Designing a minibinder against HoxI

The target is HoxI, a cyclic nucleotide-binding hydrogenase accessory protein from Pseudomonadota.

Target sequence: MDSLEEILGRHPFFAGFEAGHGRLVAGCARNLRFAAGQYLFREGDPADEFFLIRHGKVALELVEPGRPPVVFATLGAGEIVGASWLLPPYRWRLAARAVEPTRAIGIDAACLRGKCEADHHLGYEMMKRFLPILVERLQATRLQLLDVYGKH

Starting binder sequence: MEEEIKELIEEAFKLGFPEEARILYYGYKNLEKAIDDLKLNEEEREEMIKEFLKEVKKVFEAIKKINQ

Predicted structure:
Amino acid sequence: MDSLEEILGRHPFFAGFEAGHGRLVAGCARNLRFAAGQYLFREGDPADEFFLIRHGKVALELVEPGRPPVVFATLGAGEIVGASWLLPPYRWRLAARAVEPTRAIGIDAACLRGKCEADHHLGYEMMKRFLPILVERLQATRLQLLDVYGKH
Amino acid sequence: MEEEIKELIEEAFKLGFPEEARILYYGYKNLEKAIDDLKLNEEEREEMIKEFLKEVKKVFEAIKKINQ
């Protein structure tokens, strides 16, 4: 079985990462498995771990009181689950649920924030890669809310 | 150019996207910290800023397309 450093080094999110940075991130990482139907996190939970999907499928859900969750995106291998760990107040704004058996690498947010504060180049590389993800997730949530409340 | 990055962040605020603007701002502050740490020569510094500006432009265009 390959080390976490080797697995992270091959993950698309880390394409072009310096090896030293890969080791720092691997020090915050662990392998995880989620059964079909299991939540990775729920809205309002502390954003204390984010996930890189290795295999499987994860649904992102918006929860309205008194209604079933609305799935607005589905993420697969190579994609990131959880971006709110970078921004105060560090709480999840939506839920994530495995729709099939899913293998992921979980990365401890407090650990990684500490590494980024100690190595500003790592901090920049992480933030740069998360910029489009953060914006895409915010925009997708906004569009879903508009679809529910405002259109036709 | 650093001025263009700041202008795009300000424009995002003016267009009514303050959360997006704050995300871009945090990215820019991380760029500044990294440049300071790396002791880059002028050419390397300009290349790093240019790469970040390219990313900011992509994000800004995506914001505009989705919210037309």

No experiment stands behind what follows; structures and binding outcomes alike are predictions.

Is L38A+F52R a gain or a loss for the starting binder, our first template?

Result: A large predicted loss. In the template, binder Leu38 rests against target His121, and binder Phe52 against target Tyr124 and Leu131. The variant cannot be placed reliably on the target. Shortening one hydrophobic side chain and charging another probably undermines this packing, though either mutation could be responsible.

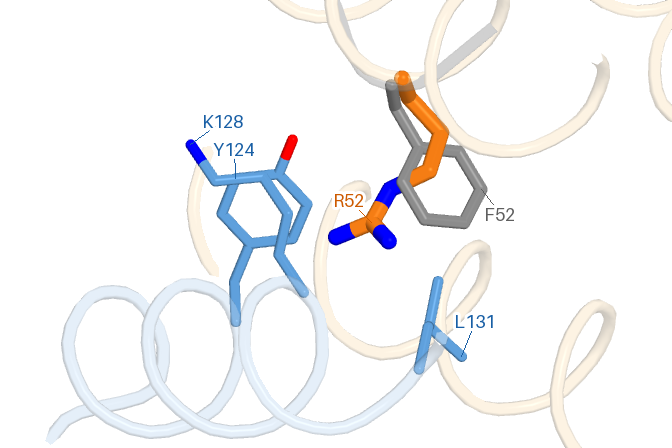
F52R, laid onto the template's pose near Tyr124, Lys128 and Leu131, with the old side chain gray, the new one orange and target residues blue. Throughout, dashed lines are the polar contacts of just the one model drawn; the text counts only contacts that most of the models share.

Would V59A be a step backward?

Result: Yes, predicted binding worsens. Val59, on the binder's third helix, sits against target Leu131, Pro132 and Val135. Alanine reaches only Val135, which suggests that a lone methyl group is too small for this nonpolar patch.

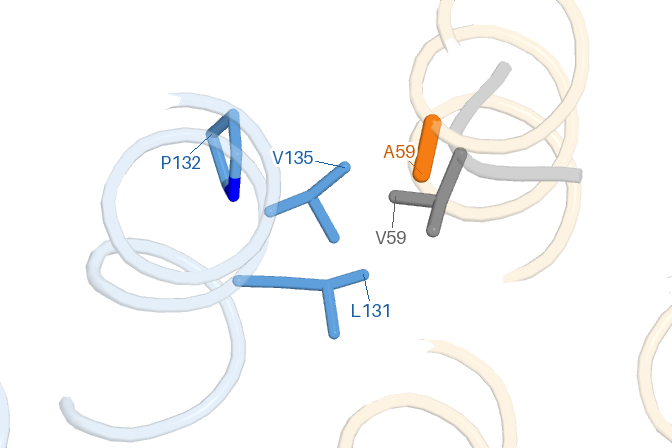
V59A beside target Leu131, Pro132 and Val135.

Which binds more strongly, A34T or the template?

Result: The template, by a wide predicted margin. Ala34, on the binder's second helix, lies against target Tyr124. Threonine instead leans on target His121 and hydrogen-bonds to the backbone there and at His120. Elsewhere some contacts form, but binder Glu20 loses its salt bridge to target Arg142. The larger side chain may disturb the fit more than its hydrogen bonds repay.

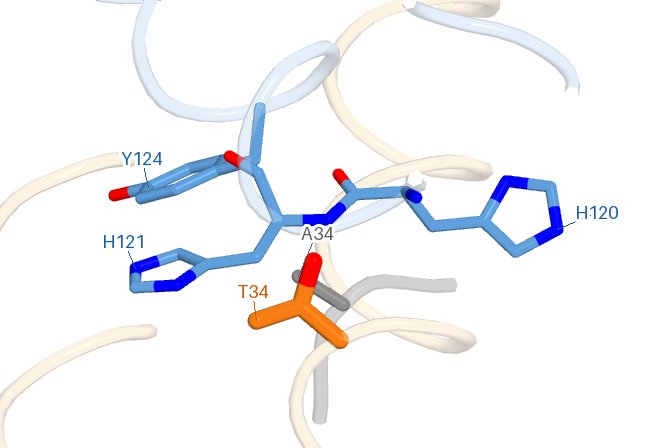
A34T with target His120, His121 and Tyr124.

Does I63K help or hurt?

Result: It is predicted to hurt badly. Binder Ile63 packs against target Val135, and with lysine no dependable binding arrangement emerges. A charge is probably hard to accommodate against this hydrophobic surface.

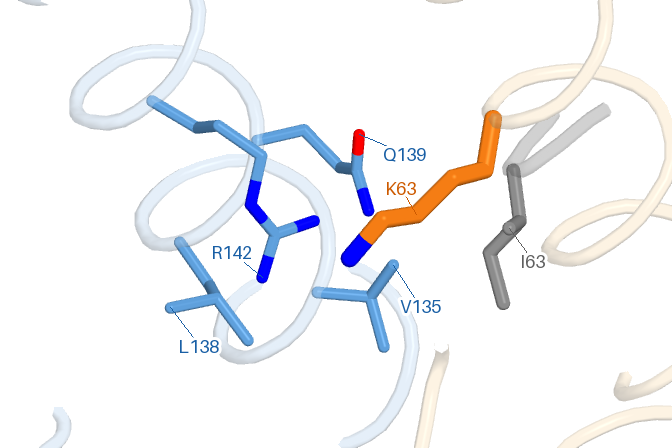
I63K, laid onto the template's pose near target Val135, Leu138, Gln139 and Arg142.

Would L31N+V59Y set the binder back?

Result: Yes, predicted binding falls sharply. Binder Leu31 normally meets target Tyr124, while Val59 occupies the patch around target Leu131, and the variant finds no convincing pose. Asparagine may be too polar for the first site, or tyrosine too bulky for the second.

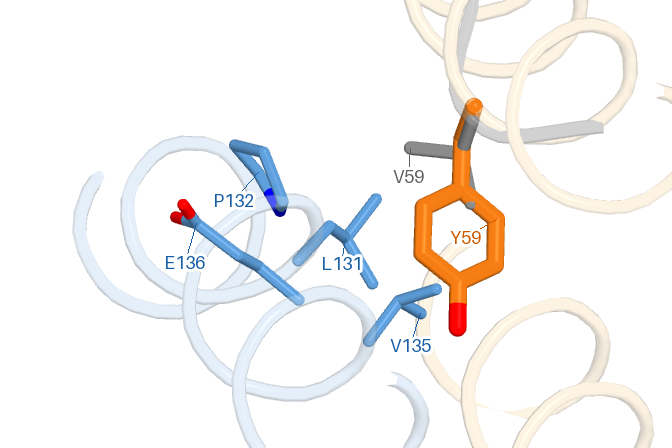
V59Y, laid onto the template's pose near target Leu131, Pro132, Val135 and Glu136.

How does L24M+E51N rank against the template?

Result: The template appears much stronger. Binder residue 24 only grazes target Leu131 before and after, and residue 51 trades a faint contact with target Lys128 for one with Tyr124. The Glu20 salt bridge to target Arg142 disappears, along with some packing, but the local contacts do little to explain so large a drop.

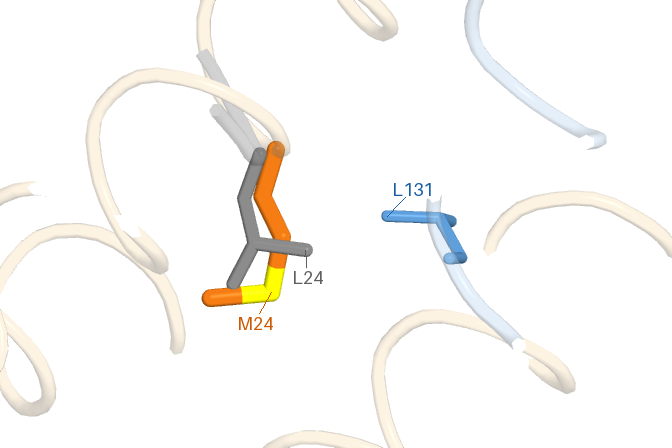
L24M near target Leu131, with the old binder laid onto the new pose.

Is N30Y a gain or a loss?

Result: A predicted gain. Asn30, on the binder's second helix, touches target Gly123, Tyr124 and Met127. Tyrosine keeps these neighbors, extends to Cys116, Glu117 and His120, and hydrogen-bonds to Glu117. A ring tipped with a hydroxyl plausibly suits this partly polar surface.

The shifted pose may also contribute. Binder Phe17 now meets target Leu138, binder Arg22 meets target Leu87, and binder Ala34 moves from target Tyr124 to His121, while the Glu20 salt bridge is lost. This design becomes the template.

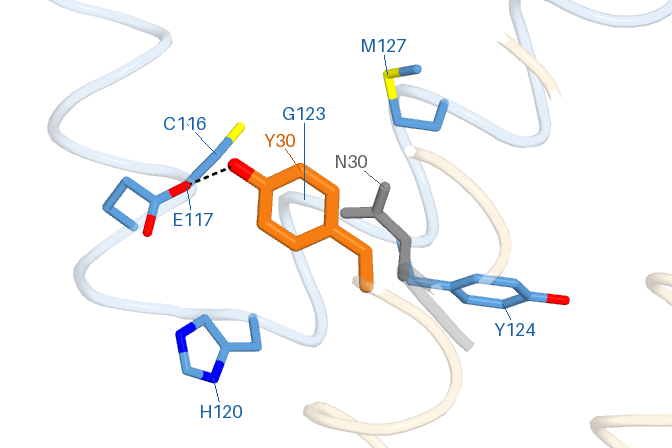
N30Y among target Cys116, Glu117, His120, Gly123, Tyr124 and Met127.

Would L31V be a step backward?

Result: Yes, a large one in the prediction. Valine still touches target Tyr124, as leucine does, and binder Lys33 even gains a salt bridge to target Glu117. The contacts do not explain the loss. Valine is shorter and less comfortable in a helix, so it may fit or support this site less well.

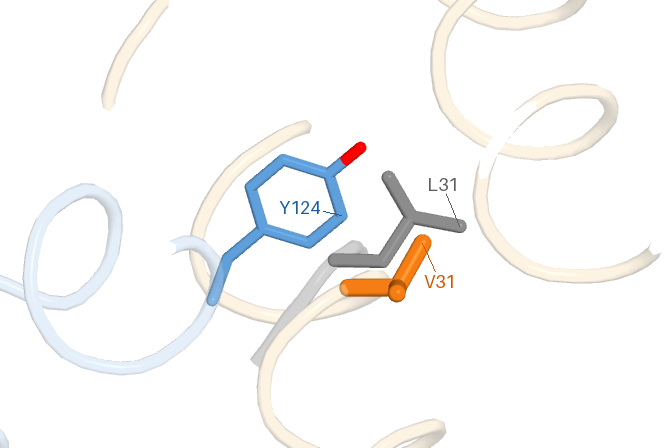
L31V beside target Tyr124.

Which binds more strongly, K65E or the template?

Result: Neither; they look equivalent in the prediction. Lys65, near the binder's C-terminus, has no lasting target contact. Glutamate lies against target Arg142 with a backbone hydrogen bond, but forms no salt bridge despite the opposite charges. The template keeps lysine.

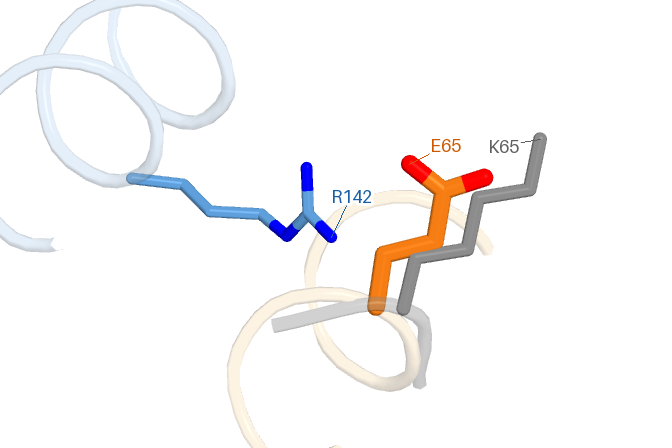
K65E beside target Arg142.

Does P18L help or hurt?

Result: Seemingly neither; it is a predicted wash. At this position on the binder's second helix, neither proline nor leucine makes steady contact with the target, so the added hydrophobic surface presumably goes unused. Proline stays.

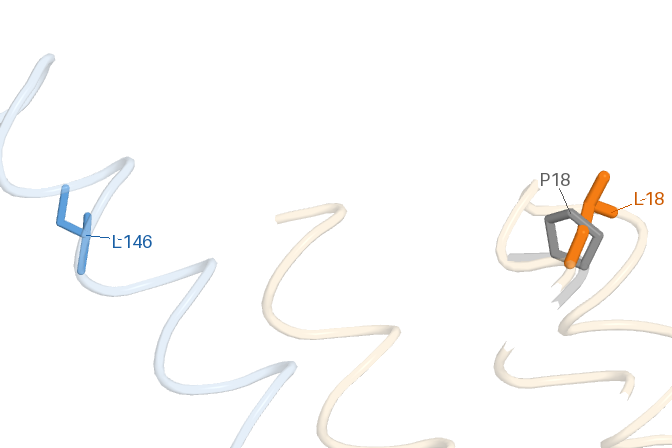
P18L with target Leu146.

Would L24Y+A62Y set the binder back?

Result: Yes, modelled binding weakens. Binder Tyr24 retains leucine's contact with target Leu131, but binder residue 62 leaves target Leu138 for Glu136. Contacts rearrange elsewhere, with binder Phe17 also leaving Leu138 and Arg22 releasing target Leu87. Either new ring could be too large for its place.

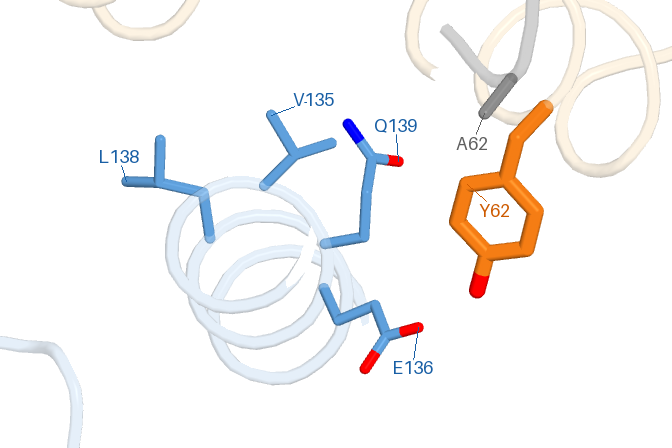
A62Y near target Val135, Glu136, Leu138 and Gln139.

How does A62G rank against the template?

Result: The template is predicted to bind more strongly. Binder Ala62 touches target Leu138, whereas glycine holds no steady contact. The pose shifts, restoring the Glu20 salt bridge but again separating binder Phe17 and Arg22 from their partners. Alanine probably supplies both a snug methyl group and a steadier helix.

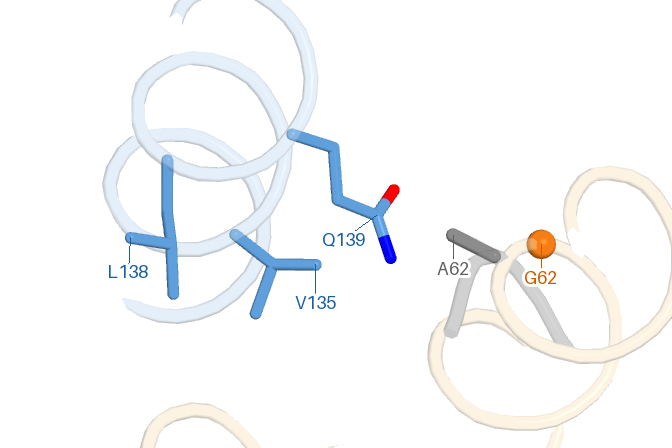
A62G near target Val135, Leu138 and Gln139.

Is L24I a gain or a loss?

Result: A predicted loss. In this template binder Leu24 packs against target Leu131, which isoleucine only brushes. The isomers are similarly hydrophobic, so shape is the likely difference. Methionine and tyrosine also appear here in losing designs, although each comes with another mutation.

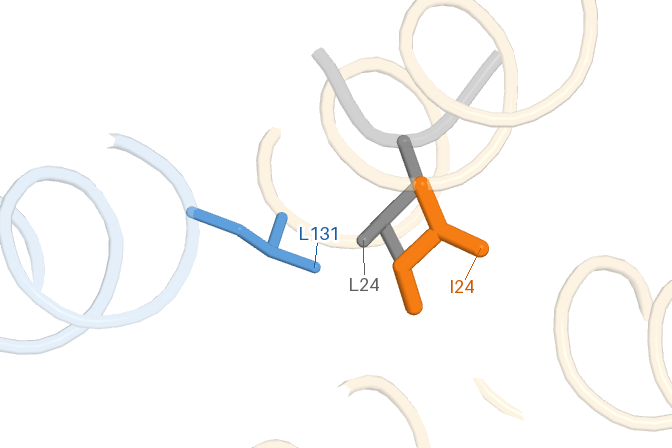
L24I beside target Leu131.

Would Y30S+I63M be a step backward?

Result: No, the prediction is more like standing still. Binder Ser30 keeps only target Tyr124 and Met127, while binder Ala34 returns to Tyr124. Binder residue 63, now marginal to the interface, grazes target Gln139 instead of Leu138. Methionine might offset a loss from serine, but the contacts show no clear compensation, so tyrosine's wider reach may not be essential. The template stays.

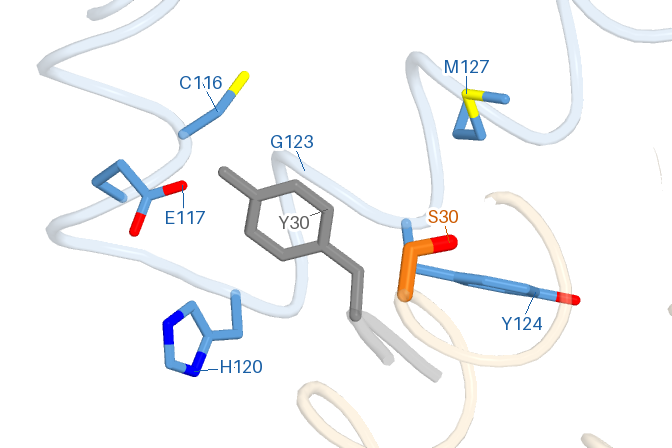
Y30S among target Cys116, Glu117, His120, Gly123, Tyr124 and Met127.

Which binds more strongly, L31Q+E51L or the template?

Result: The template, according to the prediction. Binder Gln31 still meets target Tyr124, but brings a polar amide to it. Binder Glu51 forms a salt bridge with target Lys128 in the template, and leucine leaves only light contact there. Either change could account for the decline, which comes despite binder Phe52 gaining contact with Lys128.

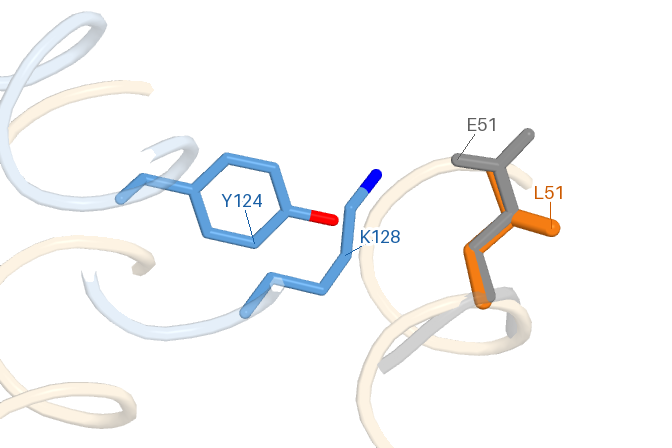
E51L near target Tyr124 and Lys128.

Does Y26L+I66F help or hurt?

Result: It is predicted to help. Binder residue 26 moves from target Leu87 to Met127, a reasonable nonpolar partner for leucine. Near the end of the binder's third helix, Ile66 touches target Leu138; phenylalanine also covers Thr141, Arg142 and Leu145, with a backbone hydrogen bond to Arg142. Binder Ala62 gains target Val135 too. The broader packing is an appealing explanation, but neither mutation is tested alone. This design becomes the template.

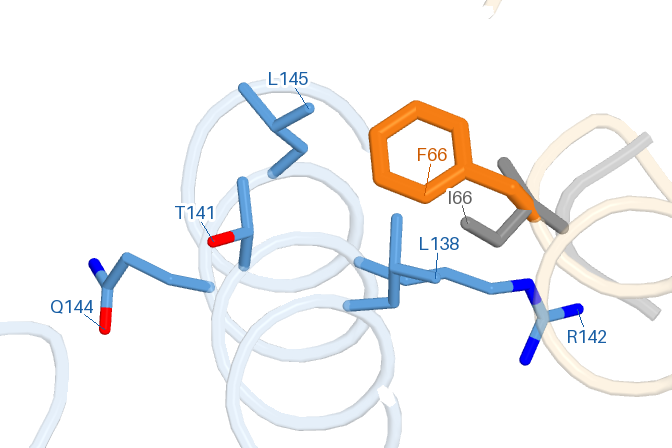
I66F among target Leu138, Thr141, Arg142, Gln144 and Leu145.

Would A34E be a step backward?

Result: Yes, expected binding worsens. Binder Ala34 rests on target His121; glutamate adds a hydrogen bond to it and reaches Tyr124. However, binder Leu38 loses His121, binder Glu51 loses its salt bridge, and binder Glu55 leaves target Leu131. As with threonine, a larger polar residue here seems to disrupt more than it adds.

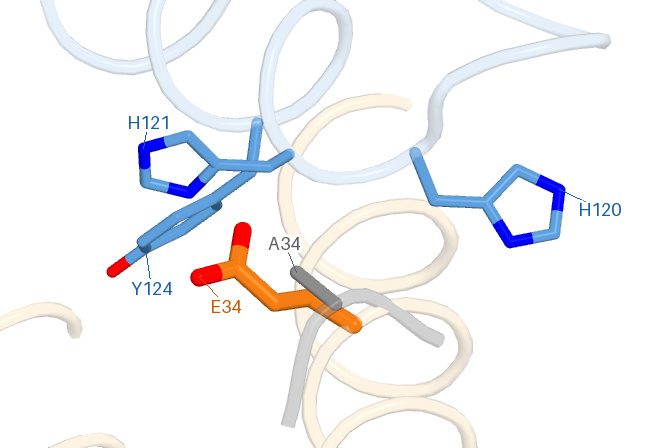
A34E with target His120, His121 and Tyr124.

The best design overall carries Y26L+N30Y+I66F. It has a confidently modelled interface and is predicted to bind far better than the starting binder.

Final binder sequence: MEEEIKELIEEAFKLGFPEEARILYLGYKYLEKAIDDLKLNEEEREEMIKEFLKEVKKVFEAIKKFNQ

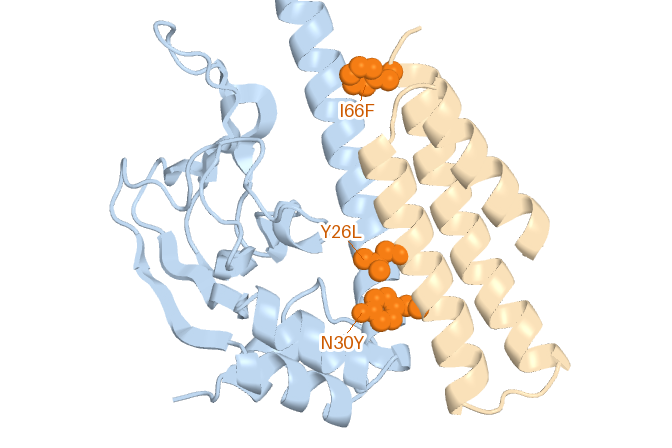
The final complex, with the target pale blue, the binder pale orange and the side chains that differ from the start as orange spheres.

The predictions favor a binder whose second and third helices lay closely fitted nonpolar side chains along the target's helical surface. Around target Tyr124 and Leu131, they favor keeping binder Leu24, Leu31, Phe52 and Val59. Even conservative replacements at 24 and 31 fare worse, as does shrinking 59. Binder positions 34 and 62 appear to need alanine's small side chain, against target His121 and Leu138 respectively.

There is room for aromatic rings toward the ends of the interface. Binder Tyr30 reaches target Glu117, although serine is tolerated there alongside Met63. Binder Phe66, favored together with Leu26, spreads from target Leu138 to Leu145. Keeping binder Leu38 by target His121 and binder Glu51 by target Lys128 looks prudent, though both are changed only in pairs. Binder positions 18 and 65 tolerate the substitutions tried.

The predictions argue against placing charges on the hydrophobic face, as with binder Lys63, against glycine at 62, and against enlarging residue 34 for an extra hydrogen bond. On this target, a new polar contact seems to be worth little if the surrounding fit suffers.